Student: This site on a tail assembly chaperone from Caudoviricetes mixes greasy side chains with acids and lysines. How does an antibody cover the former without stranding the charges away from water?

The target is: MERKTTITIGDTEYEAQLARVKETHLGYEDHGIFSLNIAFEGVHGSWGQGTGHRIIESPEAMFHWVKLLVSFFGSYAKWEDIAGKECFVLREGFSGPIVGLVSKVKDEALLFSEISAQIVAAEEAKS

The starting Fv is: VH: QVQLVQSGAEVKKPGASVKVSCKAFGYTESYNYIHWVRQAPGQGLEWVGWISDYDGNTNYAQKFQGRVTMTRDTSISTAYMELSRLRSDDTAVYYCARREGLKPGFRIWGQGTMVTVSS VL: DIQMTQSPSSVSASVGDRVTIACRASESIGINLNWYQQRPGKAPQLLIYAADLLNSGVPSRFSGSGSGTDFTLTINSLQPEDFATYYCQQSEDYPYTFGGGTKLEIK

Predicted structure:
Amino acid sequence: MERKTTITIGDTEYEAQLARVKETHLGYEDHGIFSLNIAFEGVHGSWGQGTGHRIIESPEAMFHWVKLLVSFFGSYAKWEDIAGKECFVLREGFSGPIVGLVSKVKDEALLFSEISAQIVAAEEAKS
Amino acid sequence: QVQLVQSGAEVKKPGASVKVSCKAFGYTESYNYIHWVRQAPGQGLEWVGWISDYDGNTNYAQKFQGRVTMTRDTSISTAYMELSRLRSDDTAVYYCARREGLKPGFRIWGQGTMVTVSS
Amino acid sequence: DIQMTQSPSSVSASVGDRVTIACRASESIGINLNWYQQRPGKAPQLLIYAADLLNSGVPSRFSGSGSGTDFTLTINSLQPEDFATYYCQQSEDYPYTFGGGTKLEIK
């Protein structure tokens, strides 16, 4: 059984749980949306949960999502090498969607809302 | 909101030990790493190590391994760094620092504690 | 240990100038590079993280670039408050290491 813990940052509670990347997909999904998808699983195989991010909307979305995810898992990791890597997944509240990742070995984190904010800022700078 | 306040300056002789405290104010987070970074007078920054507020685990730069001990007291939101067998080249300002929330980088710094080692 | 080499060690410039500061890692650090500003007698302050992302409240005249081993901090149109010491720092691997610093002085 993978252990869960609750952490609070500001007024937001996150559920942190040890996970492994089971598989990834980068490409078109059934509705013609170009997206980035990561399937996570518990390290003992007791659960699975996917997350998907639409990147068809702009070059900035593709740049920021792919760059920051690959960098989080390792500076030279190819996208294809992310499978099998371990981290803590963060969920808002209990049993919510995955909203971020925390390294199991370093004081490093990647919050998905921060990626989205950087995409918006980059798009606004071009207008 | 979150502030880190460190203990006052220390003057020590070679061979002694020093223990610096770093107290956190503004309870905004339950998951935290406190890093220690030092700066000799007129010199650059040097990472000493960290302590995890979550589980008490530590990670020390190899050059300090065996001389540094980091501890914490979660009941008073305080982290400590103790450096033993002091020598003159340990003279430095010692900072504690941390992330803000889940964002990368040292965004919150203590004011620094000057430790002077002289015979 | 990953060594960070920063250049120049000092630079004199005037208000309104453009300044670039270089930082090189002894091995690849991807984009795991932060920039700090330190005013005399003060703790460092984060300017840039992940090589090119500005910390909240940092003026847009600051920018970062690079990946792998070669990184640059650029300050466009220097202001009086920008005269300080700047440090790069890698966060790829422990021990975290800093560049030697670049002191930016008024001409």

Tutor: Buried polar groups generally need partners, and nonpolar ones need a close fit. All structures here, and all verdicts on whether binding rises, falls or holds, are computed rather than measured. H: and L: mark the antibody's heavy and light chains, target residues have no prefix, and numbering is sequential along each chain. Each mutant is compared with the baseline, the best design so far.

Student: In CDR-H1, H:Y33 rests against D107. What does H:Y33→H do?

Tutor: Computed binding goes down sharply. No reliable complex emerges, so I can only infer that the smaller, more polar ring covers this spot poorly.

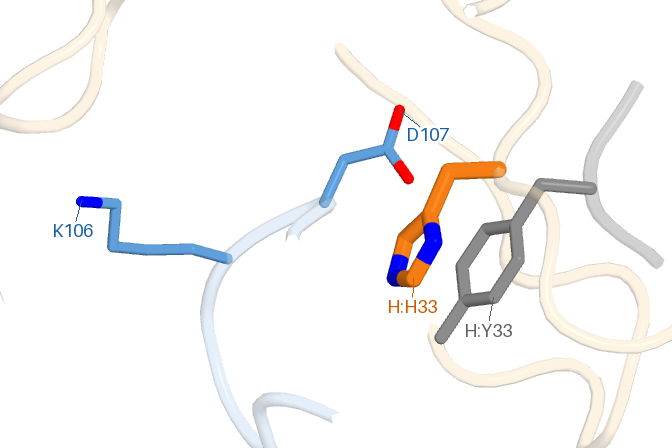
H:Y33→H beside K106 and D107, with the old side chain gray, the new one orange and target residues blue. Each close-up shows one of several predicted models, with close polar atoms joined by dashes; a bond that most other predictions lack is treated as absent in the text.

Student: L:Y96 in CDR-L3 only grazes D107 and E108. What about L:Y96→F?

Tutor: It is expected to reduce affinity. The binding arrangement is uncertain, but since phenylalanine lacks only the hydroxyl, that group probably matters.

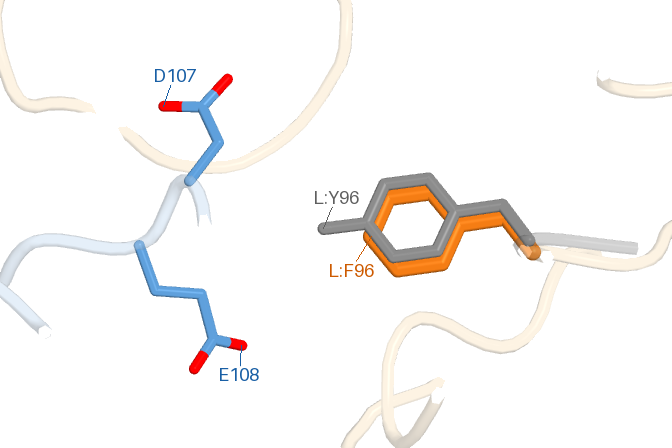
L:Y96→F near D107 and E108.

Student: The framework residue L:Y49 hydrogen-bonds to E114 and Q118. And L:Y49→D?

Tutor: The predicted effect is negative, with no dependable structure to inspect. Aspartate is probably too short for those bonds, and E114 may repel it.

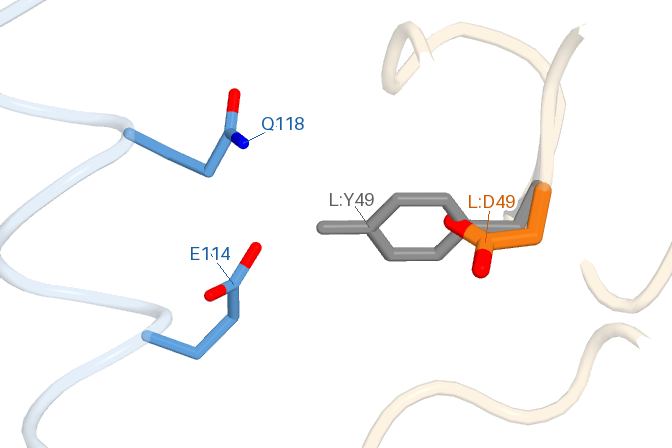
L:Y49→D laid onto the baseline pose, with E114 and Q118.

Student: Back at L:Y96, on the fringe of D107 and E108, how does L:Y96→K fare?

Tutor: Computed binding goes down, and the mutant cannot be placed with confidence. Nearby acids might seem to invite lysine, but its charge apparently cannot replace tyrosine's hydroxyl-bearing ring. The starting design remains the baseline.

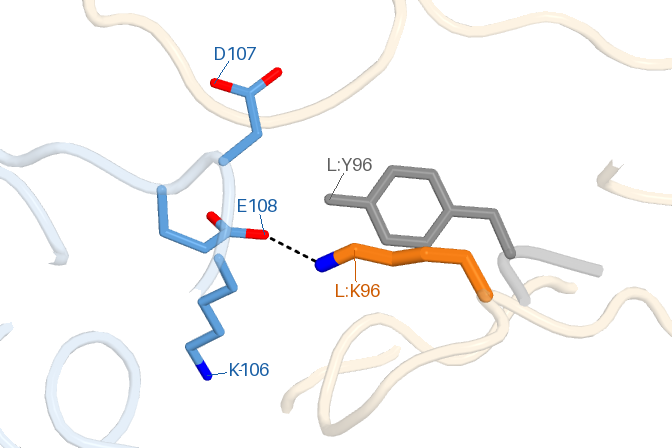
L:Y96→K with K106, D107 and E108.

Student: H:L102 in CDR-H3 touches I9, Y14, L90, A109 and L111. What happens with H:L102→A?

Tutor: It is expected to enhance affinity, and this becomes the baseline. Alanine keeps A109 and L111, adds L110 and gives up the rest. Elsewhere, H:Y54 gains a hydrogen bond to T5 and H:K103 meets E114, while L:Y49 loses its bond to E114. A smaller side chain may let the surrounding loops settle more comfortably.

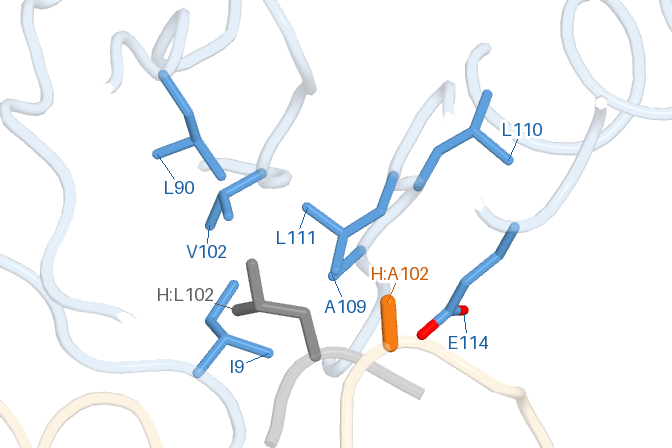
H:L102→A among I9, L90, A109, L110 and L111.

Student: H:Y27 in CDR-H1 brushes D11. What does H:Y27→A change?

Tutor: Computed binding holds about level, so the baseline keeps tyrosine. Alanine makes no lasting target contact, while H:R99 picks up E108 and A109. The ring seems to contribute little in this setting.

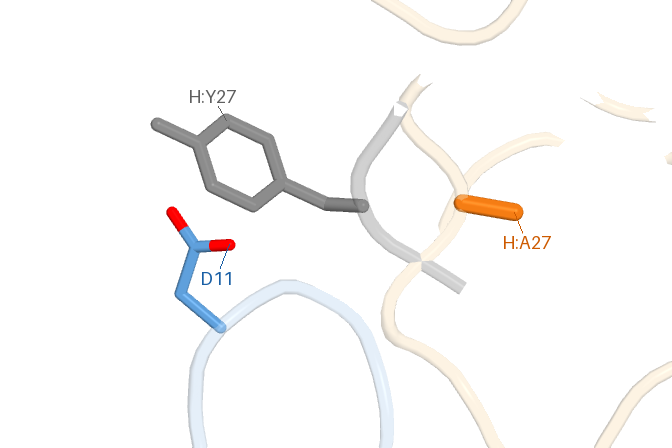
H:Y27→A near D11.

Student: In the same loop, H:E29 lies against T8, I9 and G10, hydrogen-bonding to the G10 backbone. How about H:E29→D?

Tutor: The predicted effect is positive, and the mutation is carried forward. Aspartate retains the I9 contact and the G10 bond. H:Y31 gains a backbone-to-backbone hydrogen bond with T8, and H:Y54 reaches I7. Shortening the acid by one methylene may draw the loop closer to the target strand.

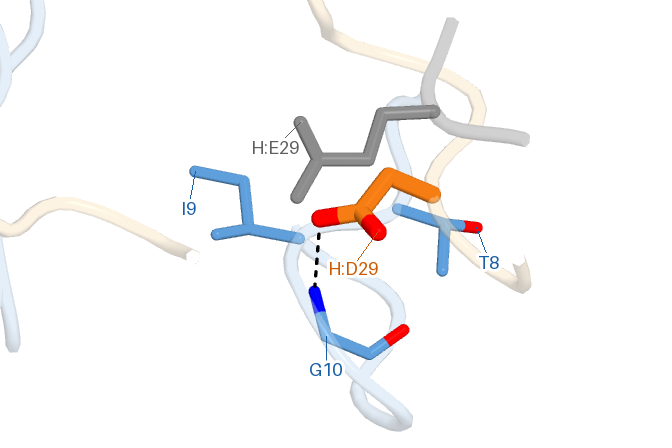
H:E29→D alongside T8, I9 and G10.

Student: H:S52 in CDR-H2 has no persistent contact with the target. What follows from H:S52→F?

Tutor: Computed binding goes up, so phenylalanine joins the baseline. Its ring leans on M1, plausibly covering nonpolar surface that serine cannot reach. In addition, H:Y27 meets G10, H:D29 meets T8, and H:Y31 hydrogen-bonds to D107.

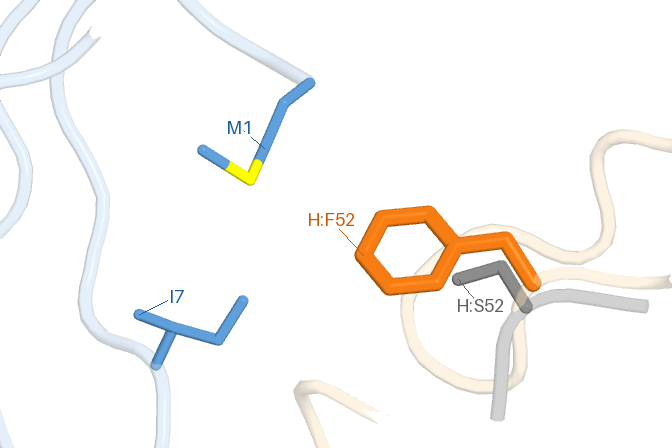
H:S52→F with M1 and I7.

Student: H:R99 in CDR-H3 forms salt bridges with D107 and E108, and hydrogen bonds to the backbones of D107 and A109. What about H:R99→E?

Tutor: The predicted effect is strongly negative. There is no trustworthy model of the complex, but the likely cause is charge reversal. Glutamate would face two acids and could not donate arginine's hydrogen bonds.

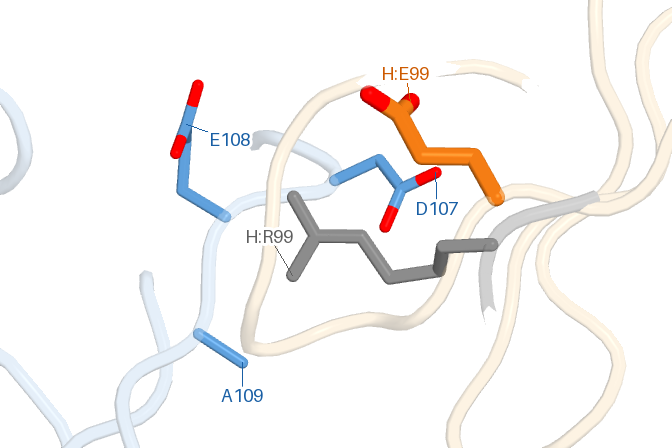
H:R99→E laid onto the baseline pose, with D107, E108 and A109.

Student: H:D29 now touches T8, I9 and G10 and bonds to the G10 backbone. What does H:D29→N do?

Tutor: It is expected to reduce affinity greatly. Asparagine merely skims T6 and T8, H:S30 loses its hydrogen bonds to T8, and H:Y27 leaves G10. New contacts from H:Y33 to the S103 backbone and H:H35 to D107 evidently do not compensate. Both acids make the G10 bond and the amide does not, which suggests that a carboxylate anchors this loop.

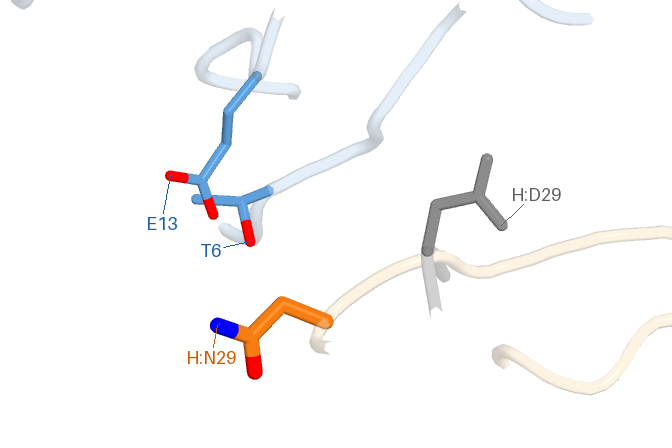
H:D29→N with T6 and E13, the baseline antibody laid onto the new pose.

Student: H:Y31 in CDR-H1 nestles against I7, I9, V102 and A109. It pairs backbones with T8 and hydrogen-bonds to D107 and the E108 backbone. And H:Y31→I?

Tutor: Computed binding goes down. The antibody sits differently, with isoleucine against I7, F88 and V102 and none of those hydrogen bonds. Tyrosine probably suits this boundary because it serves greasy and polar neighbours at once.

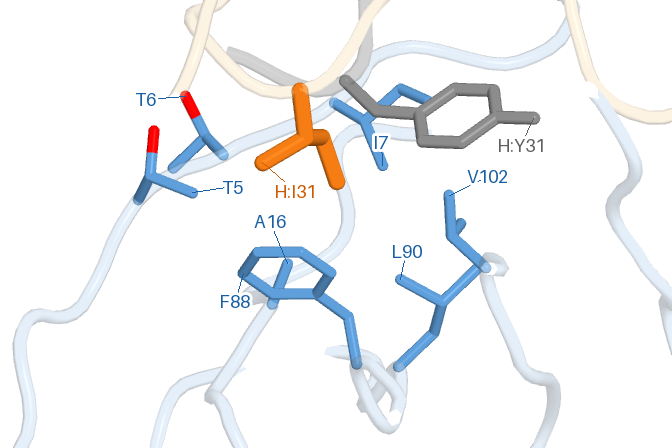
H:Y31→I with I7, F88, V102 and nearby residues, the baseline antibody laid onto the new pose.

Student: H:W50 in CDR-H2 makes glancing contact with V105. What is the result of H:W50→Y?

Tutor: The predicted effect is roughly neutral, and tryptophan stays. Tyrosine has no stable hold on the target, so there was probably little contact to lose.

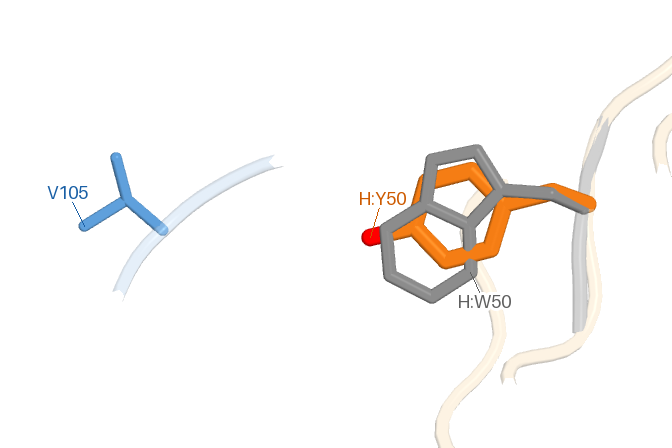
H:W50→Y near V105.

Student: In this baseline, H:Y33 touches K106 and D107 and hydrogen-bonds to the K106 backbone. How does H:Y33→R fare?

Tutor: Computed binding drops steeply. Arginine still touches D107 but bonds to the K104 backbone instead. H:Y27 loses G10, and H:D29 loses its I9 contact and G10 bond. Taken with histidine, this suggests that tyrosine's shape and hydroxyl position matter more than a charge opposite to that of D107.

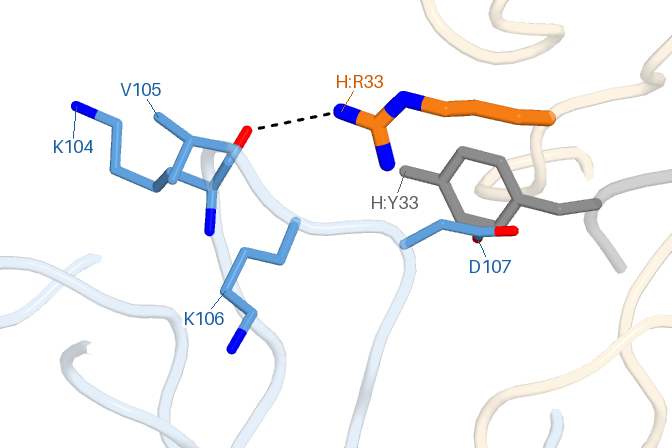
H:Y33→R beside K104, V105, K106 and D107.

Student: L:Y96 now just grazes D107. What does L:Y96→F do on this baseline?

Tutor: Here the predicted effect is strongly negative. Phenylalanine makes no sustained target contact, and L:L53 loses H64. These small changes hardly explain so large a drop, though the hydroxyl might help organize the antibody's own loops.

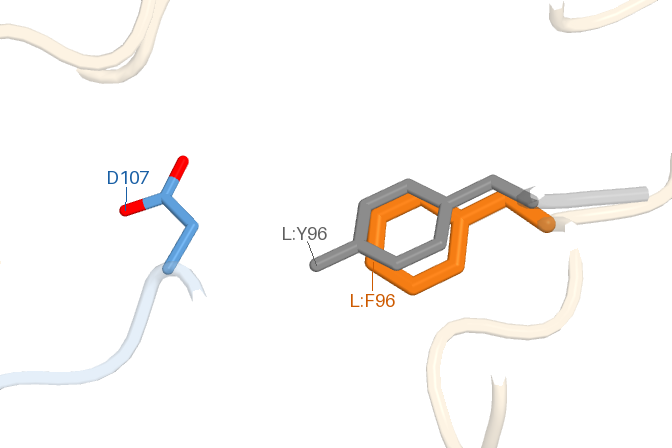
L:Y96→F near D107.

Student: H:D55 in CDR-H2 lightly touches M1. What about H:D55→P?

Tutor: It is expected to reduce affinity substantially. Proline has no steady partner on the target, H:Y27 loses G10, and H:Y31 loses I7 and its bond to D107. Proline restricts the backbone and removes an amide hydrogen, so it may distort CDR-H2 and disturb neighbouring CDR-H1.

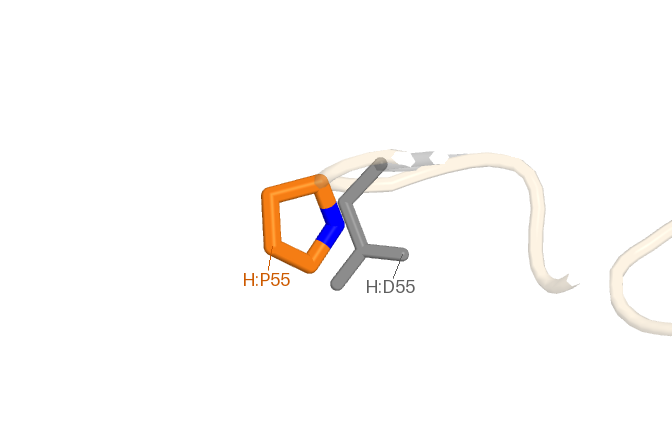
H:D55→P, with the baseline antibody laid onto the new pose.

Student: Which design comes out best overall?

Tutor: The one combining H:L102→A, H:E29→D and H:S52→F. Its computed binding is far better than the starting design's, and its interface is predicted with confidence.

Its sequence is: VH: QVQLVQSGAEVKKPGASVKVSCKAFGYTDSYNYIHWVRQAPGQGLEWVGWIFDYDGNTNYAQKFQGRVTMTRDTSISTAYMELSRLRSDDTAVYYCARREGAKPGFRIWGQGTMVTVSS VL: DIQMTQSPSSVSASVGDRVTIACRASESIGINLNWYQQRPGKAPQLLIYAADLLNSGVPSRFSGSGSGTDFTLTINSLQPEDFATYYCQQSEDYPYTFGGGTKLEIK

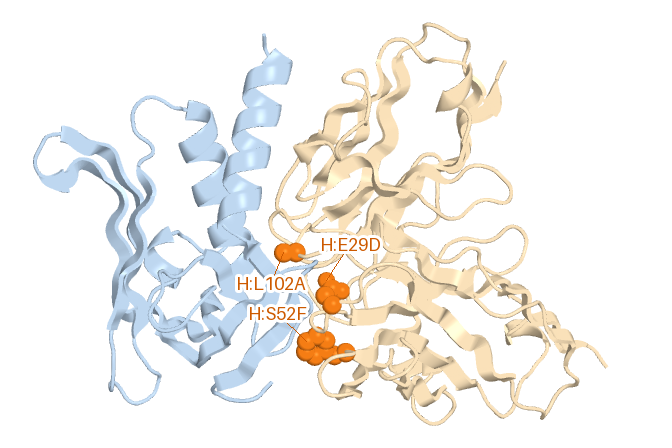
The final complex, with the target pale blue, the antibody pale orange and the side chains from H:L102→A, H:E29→D and H:S52→F as orange spheres.

Student: So what does this target want from a binder?

Tutor: The predictions favor a polar network around K106, D107 and E108. H:R99 supplies positive charge, while H:Y31, H:Y33, H:H35, L:E92 and L:Y94 supply hydrogen bonds. Along T8 to G10, they favor backbone pairing by H:S30 and H:Y31, with a short acid at H:29.

For the nonpolar surfaces, they favor tyrosine at H:31, an aromatic ring at H:52 joining H:Y54 against M1, and a small side chain at H:102. The light chain meets the helices, with L:D52 pairing with K67, L:N32 bonding to S71 and L:Y49 to Q118, though of these three only L:Y49 is probed by a mutation.

The predictions disfavor acids at H:99 or L:49, asparagine at H:29, proline at H:55, and every replacement examined for H:Y31, H:Y33 and L:Y96. Sparse contact alone does not make a position free to change: H:Y27 and H:W50 tolerate their mutations in the models, while L:Y96 and H:D55 do not.